Designing a helical minibinder against Skp

A helical surface that mixes charged and greasy side chains poses a chemical problem. Burying nonpolar surface favors association, but covering a charge strips away its water, and a binder must balance the two. Our site is of this kind, with glutamates, arginines and glutamines interspersed among leucines, methionines and phenylalanines. It belongs to the outer membrane chaperone Skp from Nitrospirota.

The target sequence, possibly one domain of the protein: MERQVENRRHRLRQIGWLGMASVAAMTVLLSGCAGSVAKVDGKVGVINSQRLLNDTNAGKRAKDSLTGYSKNRQALMELEERELRRMEEDFVKQSSILSPAAKREREEQFRRRMQEYQQKAAELNREVQEKQKDVLEGFRDKIEMVVARVAKRLGLQVVIDKSKGGPTVYHEEGLDISSAVIEEFNREYP

The starting binder, 64 residues long: YRKREIKIMVSEFFELKRSARQQASDQQKISDFFDDDDDDYEEYLKRQRRILKIFLRFLLKAAA

Predicted structure:
């Protein structure tokens, strides 16, 4: 019995968008049981996951980790930029006294260096995006666990994330459980 | 073939500009996720502009 609950937890995130439709589907499932209750009342909570990221200690640590990682990558790119600037400045100063062959060699060297810069920049951007994905997935897993605990304690059946681009057009203020989730999150992950 | 070499560098300049625009779009997605258009996105754009200026200066000197 309890092991089957774990298989349903990973589908909770997909149901959040369709929460209103899911209430109707739950009613249909219950009507298949003879002698069931007349209907099931839905209790809905709302969270702002961006606020959870900004206001939890774990979220602040995740943001600090990404900021440090990104700044390290920017420092590497700054070193590459300085080298390209040096090569450009040297060429500008020396161009009038260089033979045609020497100018071509400097141009080819600069073109190679610029291509290497582009390749390195693309690689570092991919690494930052992968790091961001990993950190945020880990944070979202913690959110799911803490939200489930708070929702169970409050008797909620579904919790909707109202962050940017979310499905929520309107909710009453009393449905927002972000503060309770933040408090519980900070207790669990100090 | 000086004209050919300059055309190659002009082509490379515009390819760099297109690539920089794509990378700026990717960096903005990262910045938007944290709900701030902060220093990382602005610094990325500034560096891209500086790199394009460096290439352009080199190209103009090579063409002269």
């Amino acid at each position: 019995m309890e092991r089957q609950v774990e298989n349903r937890r990973h589908r909770l995130r997909q149901i959040g968008w369709l929460g209103m439709a899911s209430v109707a589907a739950m009613t249909v499932l219950l009507s298949g049981c003879a002698g069931s209750v007349a209907k099931v009342d839905g209790k809905v909570g709302v969270i702002n996951s961006q606020r959870l990221l900004n206001d939890t200690n774990a979220g602040k640590r995740a943001k600090d980790s990404l900021t440090g990682y990104s700044k390290n990558r920017q420092a590497l790119m700054e070193l590459e930029e300085r080298e390209l600037r040096r090569m450009e400045e040297d060429f500008v100063k020396q161009s009038s006294i260089l033979s045609p062959a020497a100018k071509r060699e400097r141009e080819e060297q600069f073109r190679r260096r610029m291509q290497e810069y582009q390749q390195k920049a693309a690689e570092l951007n991919r690494e930052v995006q992968e790091k961001q994905k990993d950190v945020l997935e880990g944070f979202r897993d913690k959110i799911e666990m803490v939200v489930a605990r708070v929702a169970k304690r409050l008797g909620l059946q579904v919790v909707i994330d109202k962050s940017k681009g979310g499905p929520t057009v309107y909710h009453e203020e009393g449905l927002d459980i972000s503060s309770a989730v933040i408090e519980e999150f900070n207790r669990e992950y100090p | 073939y000086r004209k050919r070499e300059i055309k190659i560098m002009v082509s490379e300049f515009f390819e760099l500009k297109r690539s920089a625009r794509q990378q700026a779009s990717d960096q903005q997605k990262i910045s938007d996720f944290f709900d701030d258009d902060d220093d990382d996105y602005e610094e990325y754009l500034k560096r891209q502009r500086r790199i394009l200026k460096i290439f352009l200066r080199f190209l103009l000197k090579a063409a002269a």

The binder forms two helices joined by a short loop. Each design makes one or more changes to the running best, which at first is this starting binder. All structures and outcomes here are computed predictions, and none is a laboratory measurement.

Design 1. When Glu12Asn/Glu43Leu/Phe55Leu is introduced into the running best, predicted binding holds steady. In the first helix, position 12 gives up a salt bridge with target Arg111 and rests against target Gln118. In the second, Leu43 still meets target Gln74, while Leu55 keeps target Met114 but loses Phe110. The binder shifts and gains hydrogen bonds to target Gln129 and Gln132, so gains may offset losses. The changes are not kept.

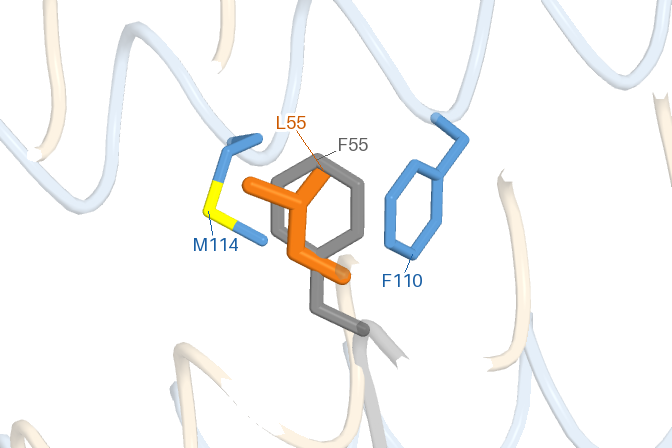
Phe55Leu beside target Phe110 and Met114, with the old side chain in gray, the new one in orange and target residues in blue. Throughout, dashed lines are the polar contacts of just the one model drawn; a bond that most other predictions lack is treated as absent in the text.

Design 2. The short version for Glu12Arg: likely worse binding. Glu12 pairs with target Arg111, whereas the arginine lies against target Gln118 in a shifted pose. Since the previous design loses the same salt bridge without a net cost, the likelier culprit is a positive charge brought near a positive patch of the target. Glu12 stays.

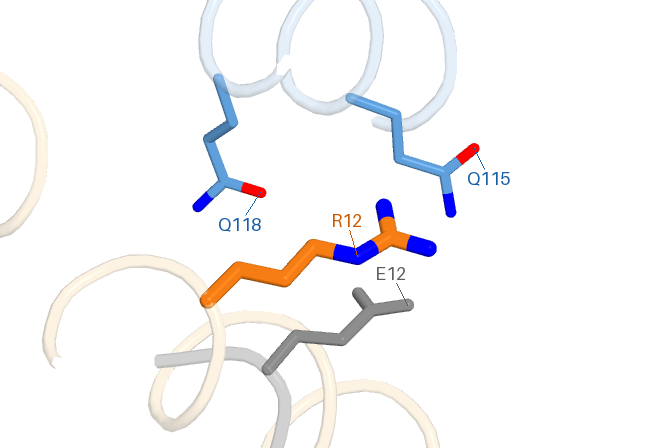
Glu12Arg with target Gln115 and Gln118, the old binder laid onto the new pose.

Design 3. My guess is that Ile54Val greatly weakens binding. Ile54, in the second helix, nestles among target Leu84, Phe110 and the side chains of Arg85 and Glu88. With valine, no reliable bound arrangement emerges. Valine is one carbon shorter and somewhat less favorable in a helix, so it may underfill this spot or loosen the helix. We keep isoleucine.

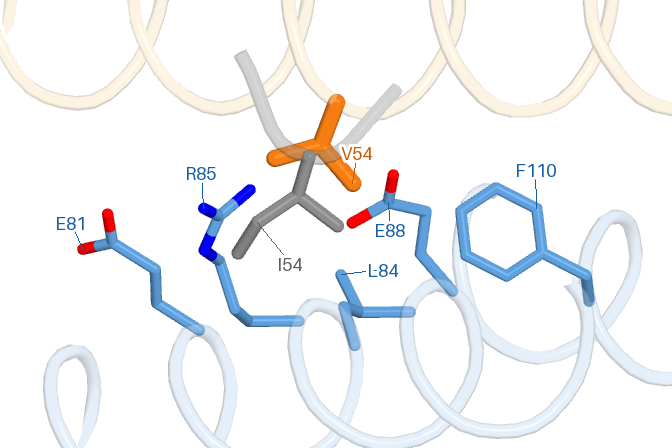
Ile54Val among target Glu81, Leu84, Arg85, Glu88 and Phe110.

Design 4. For the Phe33Leu variant, predicted affinity relative to the running best stays level. Phe33, near the end of the first helix, leans on target Leu136. The leucine loses that contact, and its backbone forms a hydrogen bond to target Gln50. The aromatic ring appears dispensable, but replacing it brings no advantage and the running best stands.

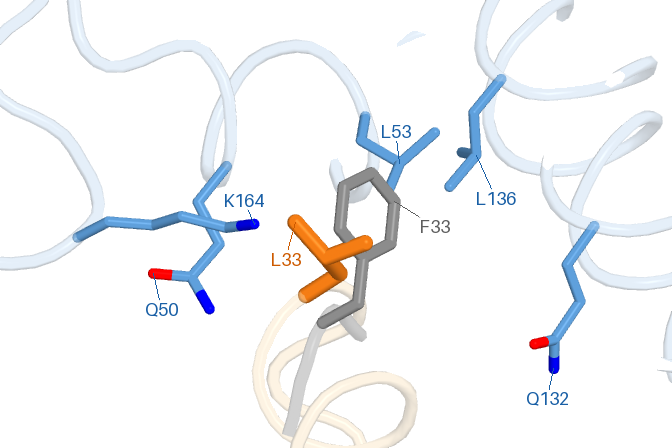
Phe33Leu near target Gln50, Leu53, Gln132 and Leu136.

Design 5. When Ala62Arg is introduced, computed binding is about the same. Near the binder's C terminus, arginine preserves the alanine's contacts with target Phe91 and Glu107 and adds a salt bridge to the latter. However, it also approaches the like charge of target Arg104, and binder Arg2 loses its own bridge to Glu107. One ion pair seems simply to replace another, and Ala62 remains.

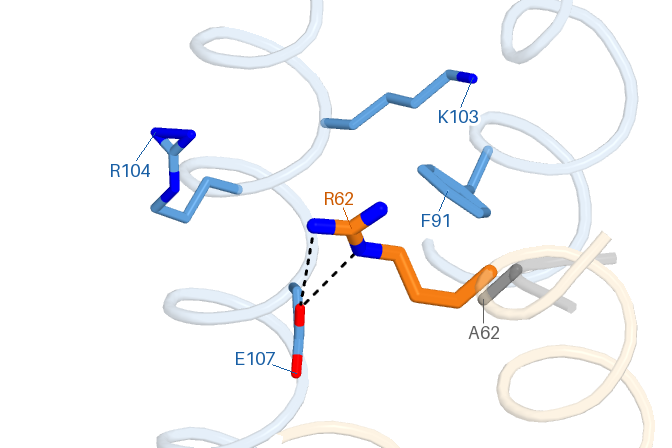
Ala62Arg with target Phe91, Lys103, Arg104 and Glu107.

Design 6. The short version for Arg50Leu: likely much worse binding. Arg50, in the second helix, lies along target Glu81 and forms a salt bridge with it. The leucine variant cannot be placed on the target with confidence. A reasonable inference is that the carboxylate needs this positive partner, a role leucine cannot fill. The change is dropped.

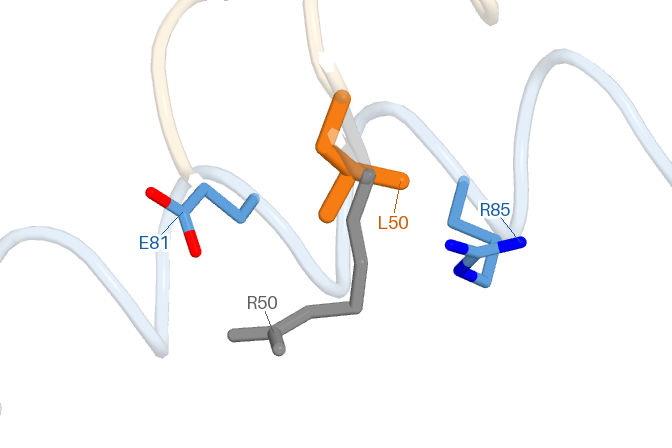
Arg50Leu beside target Glu81 and Arg85.

Design 7. My guess is that Arg47Leu strengthens binding. Arg47, one turn from Arg50, also bridges to target Glu81 while lying over Met77 and Glu78. Leucine gives up the bridge but fits against all three. The pose shifts, binder Asp40 pairs with target Lys71, and binder Tyr44 reaches target Arg73 and Gln74. With Arg50 still present to balance Glu81, a compact nonpolar group probably suits the methionine better than a second charge does. This becomes the running best.

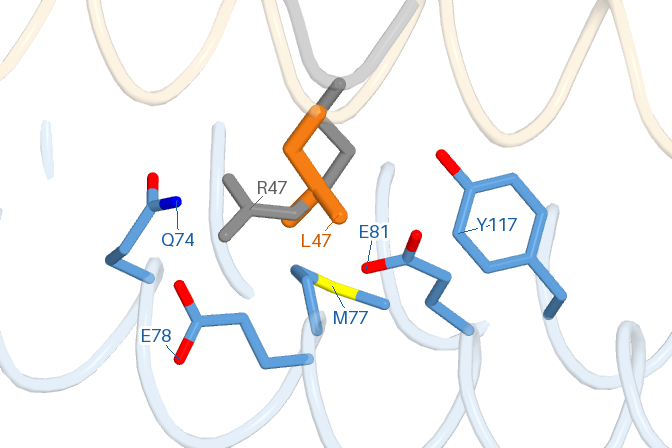
Arg47Leu with target Gln74, Met77, Glu78, Glu81 and Tyr117.

Design 8. For the Ile54Val variant, now made alongside Leu47, predicted affinity falls steeply. This time valine is modelled against the same target residues as isoleucine: Leu84, Arg85, Glu88 and Phe110. Farther away, the Asp40 salt bridge disappears, as do the hydrogen bonds from binder Tyr44 to target Gln74 and Asn125. The local contacts do not explain so large a drop, though a looser fit might unsettle the whole helix. Ile54 stays.

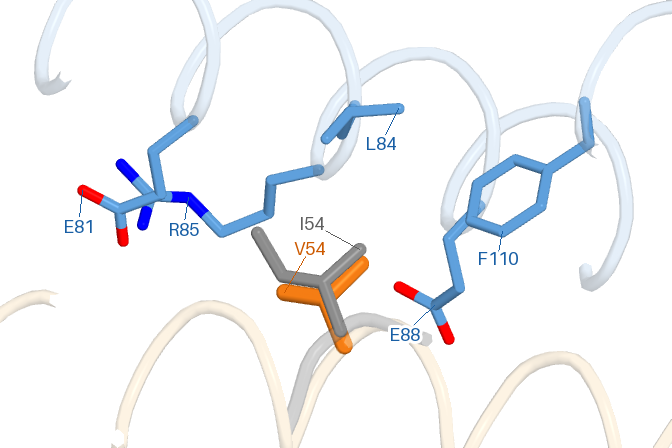
Ile54Val in the Leu47 binder, with target Glu81, Leu84, Arg85, Glu88 and Phe110.

Design 9. When Arg2Trp/Tyr41Ala/Phe58Met is introduced, predicted binding declines sharply, and no trustworthy complex results. In the running best, Arg2 pairs with target Glu107, Tyr41 only grazes target Arg73, and Phe58 sits among target Glu88, Phe91, Glu107 and Phe110. Losing that well-surrounded ring is a plausible cause, but the three changes cannot be separated. None is kept.

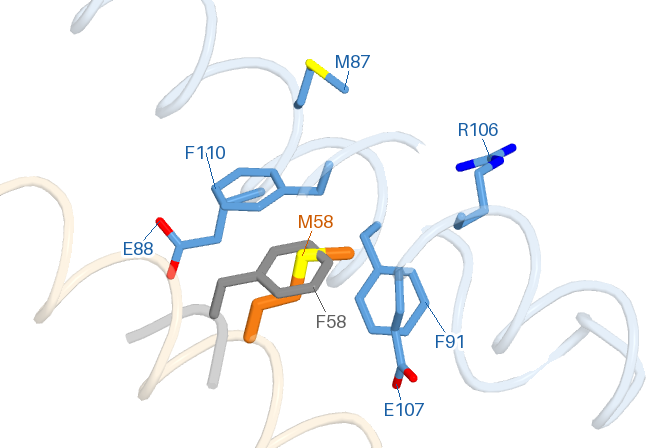
Phe58Met among target Glu88, Phe91, Glu107 and Phe110.

Design 10. The short version for Arg2His: likely no change in binding. At the binder's N terminus, the salt bridge to target Glu107 becomes a hydrogen bond. Elsewhere, binder Asp36 gains a bridge to target Lys63 and binder Glu5 loses one to target Arg104. A full positive charge seems unnecessary at position 2, though with nothing gained we retain arginine.

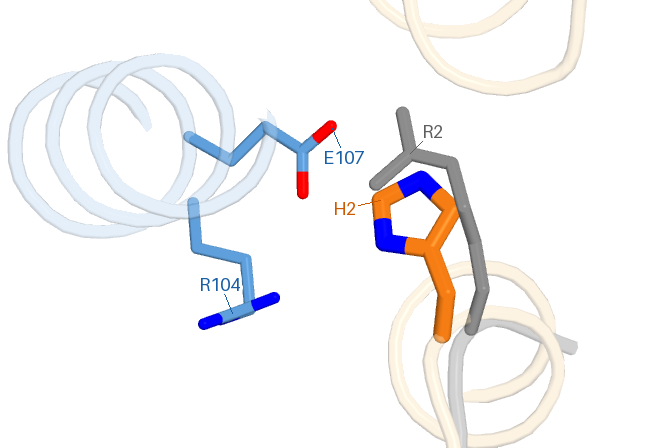
Arg2His near target Arg104 and Glu107.

Design 11. My guess is that Phe55Tyr leaves binding essentially unchanged. Either ring rests on target Phe110 and Met114, and the added hydroxyl finds no new partner. This nonpolar patch apparently accommodates the extra group without benefiting from it. Phe55 remains.

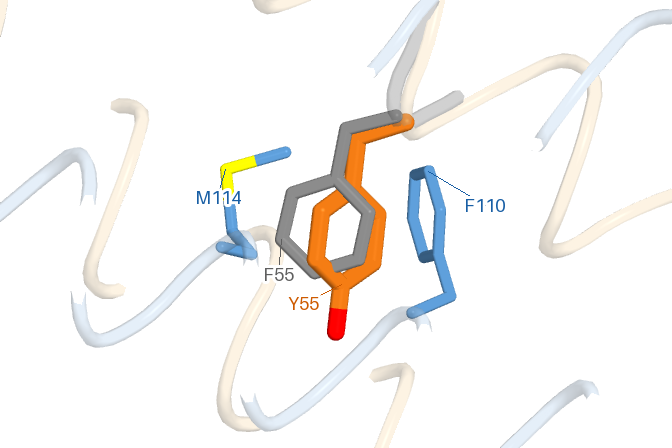
Phe55Tyr against target Phe110 and Met114.

Design 12. For the Phe33Tyr/Asp35Asn/Phe58Tyr variant, predicted affinity falls a long way, and the binder's placement becomes uncertain. Beforehand, Phe33 touches target Leu136, and both it and the loop residue Asp35 make backbone hydrogen bonds to target Gln50. Phe58 has closer company than Phe55, including target Phe91 and Phe110, and may lack room for a hydroxyl. It is altered in both triple variants that have fared badly, which is suggestive but does not isolate it. All three changes are dropped.

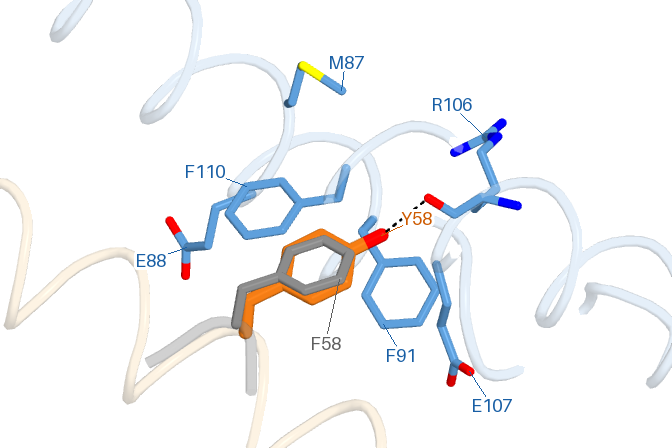
Phe58Tyr among target Glu88, Phe91, Glu107 and Phe110.

Design 13. When Phe33Met is introduced, modelled binding holds steady. Methionine keeps the contact with target Leu136 but loses the backbone hydrogen bond to Gln50, while binder Phe34 picks up target Lys63. Together with the earlier leucine, this suggests that position 33 accepts nonpolar side chains of several shapes. The running best is unchanged.

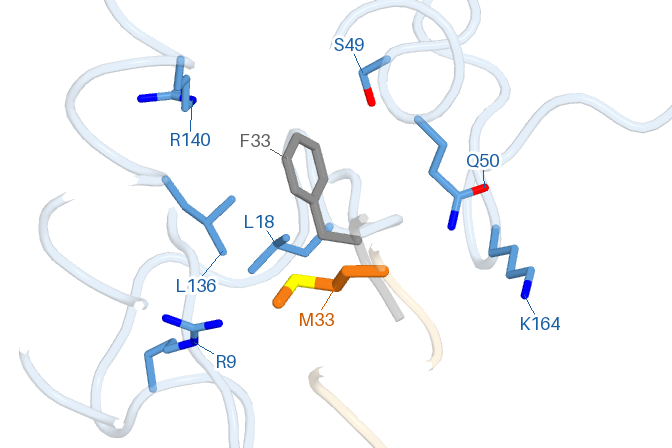
Phe33Met with target residues including Gln50 and Leu136.

Design 14. The short version for Glu12Ile/Gln27Val/Phe34Leu: likely better binding. All three lie in the first helix. Ile12 trades the salt bridge with target Arg111 for packing against Arg111 and Gln115, whose carbon-rich stems can support a nonpolar neighbor. Position 27 stays at the fringe, brushing target Arg73 before and after. Position 34 moves from target Leu53 and Leu136 to Lys63, Leu66 and Thr67. As the pose shifts, binder Asp26 gains a hydrogen bond to target Gln129 and binder Ile30 reaches target Val128. The helix may be better seated, but no single change can take the credit. All three carry forward.

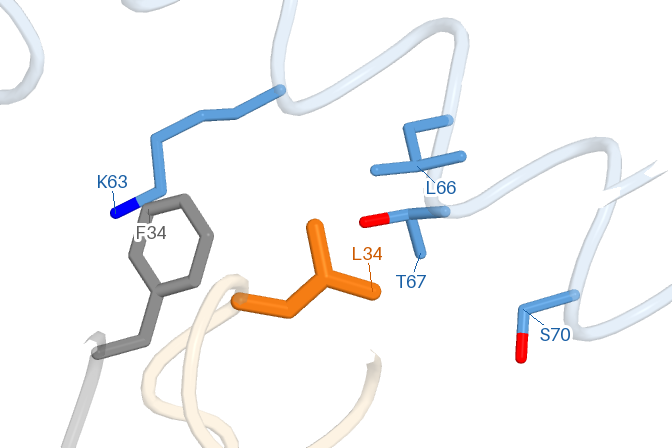
Phe34Leu with target Lys63, Leu66, Thr67 and Ser70, the old binder laid onto the new pose.

Design 15. My guess is that Glu5Tyr strengthens binding. In the running best, Glu5 touches target Arg104 but sits close to the like charge of target Glu107. Tyrosine lies against Glu107 and forms a hydrogen bond to its backbone, and binder Met9 gains contact with target Phe110 and Arg111. Relief of repulsion and a better fit for the start of the first helix probably both contribute. This is the new running best.

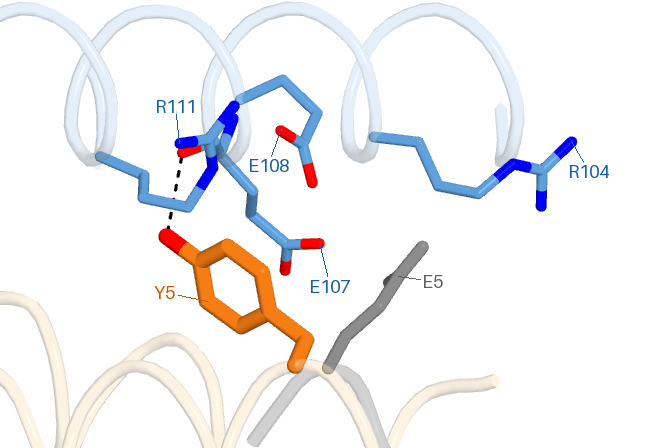
Glu5Tyr with target Arg104, Glu107, Glu108 and Arg111.

Design 16. For the Ile30Leu variant, predicted affinity stays level. Ile30, in the first helix, touches target Leu66, Val128 and Gln132, and its isomer keeps all but Val128. The exact branching seems to matter little at this position. We keep isoleucine.

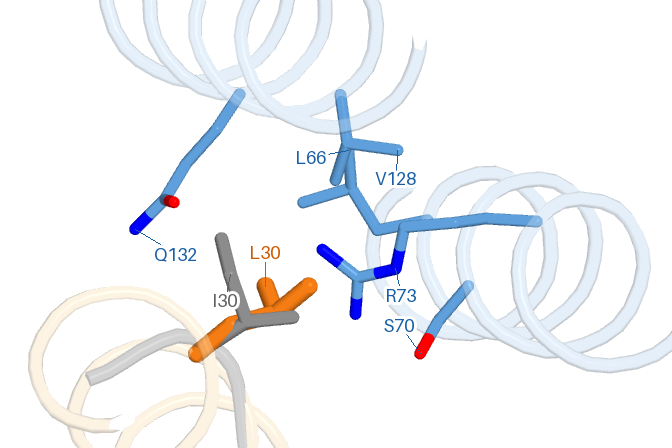
Ile30Leu near target Leu66, Val128 and Gln132.

Design 17. When Ile8Thr is introduced, predicted binding is about the same. Both side chains make only glancing contact with target Arg111, so a smaller, more polar residue at this edge of the first helix presumably has little to disturb. The change is not kept.

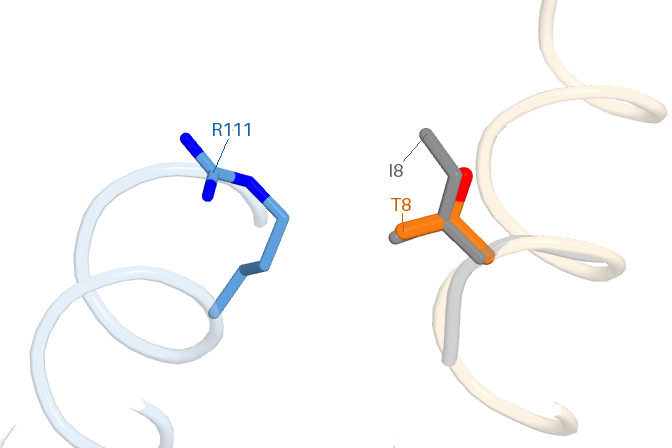
Ile8Thr beside target Arg111.

The best design overall is design 15, which carries Glu5Tyr/Glu12Ile/Gln27Val/Phe34Leu/Arg47Leu. It is predicted to bind far better than the starting binder, and its interface is modelled with confidence.

Its sequence: YRKRYIKIMVSIFFELKRSARQQASDVQKISDFLDDDDDDYEEYLKLQRRILKIFLRFLLKAAA

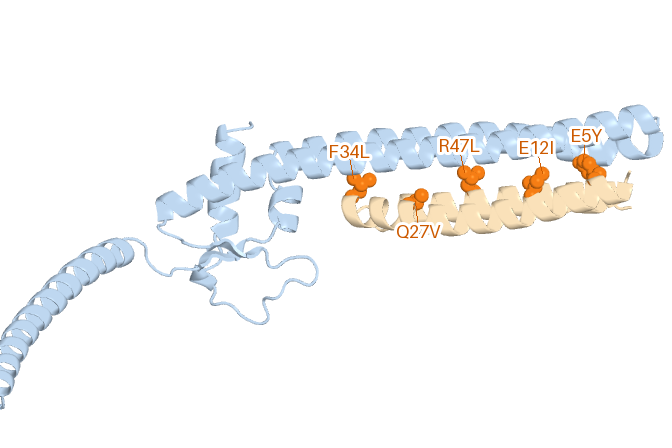
The whole final complex, with the target in pale blue, the binder in pale orange and the side chains that differ from the start as orange spheres.

What does this target want? The predictions favor a mostly nonpolar stripe along the binder's second helix: leucine at 47 over target Met77, isoleucine at 54 against target Leu84 and Phe110, and, on less direct evidence, phenylalanine at 58 beside target Phe91. Ile51 and Phe55 continue the stripe over target Met114. Within it, Arg50 supplies a positive partner for target Glu81. The contrast between positions 47 and 50 shows why each salt bridge has to be judged in its own surroundings.

Along the first helix, the predictions favor tyrosine at 5 against target Glu107 and, as a group, Ile12, Val27 and Leu34. There is latitude for similar side chains at 30, 33 and 55, and for the substitutions tried at 2, 8 and 62. They argue against shortening Ile54, replacing Arg50 with leucine, putting a positive charge at 12 near target Arg111, or leaving a negative one at 5 near target Glu107, and they suggest caution in altering Phe58.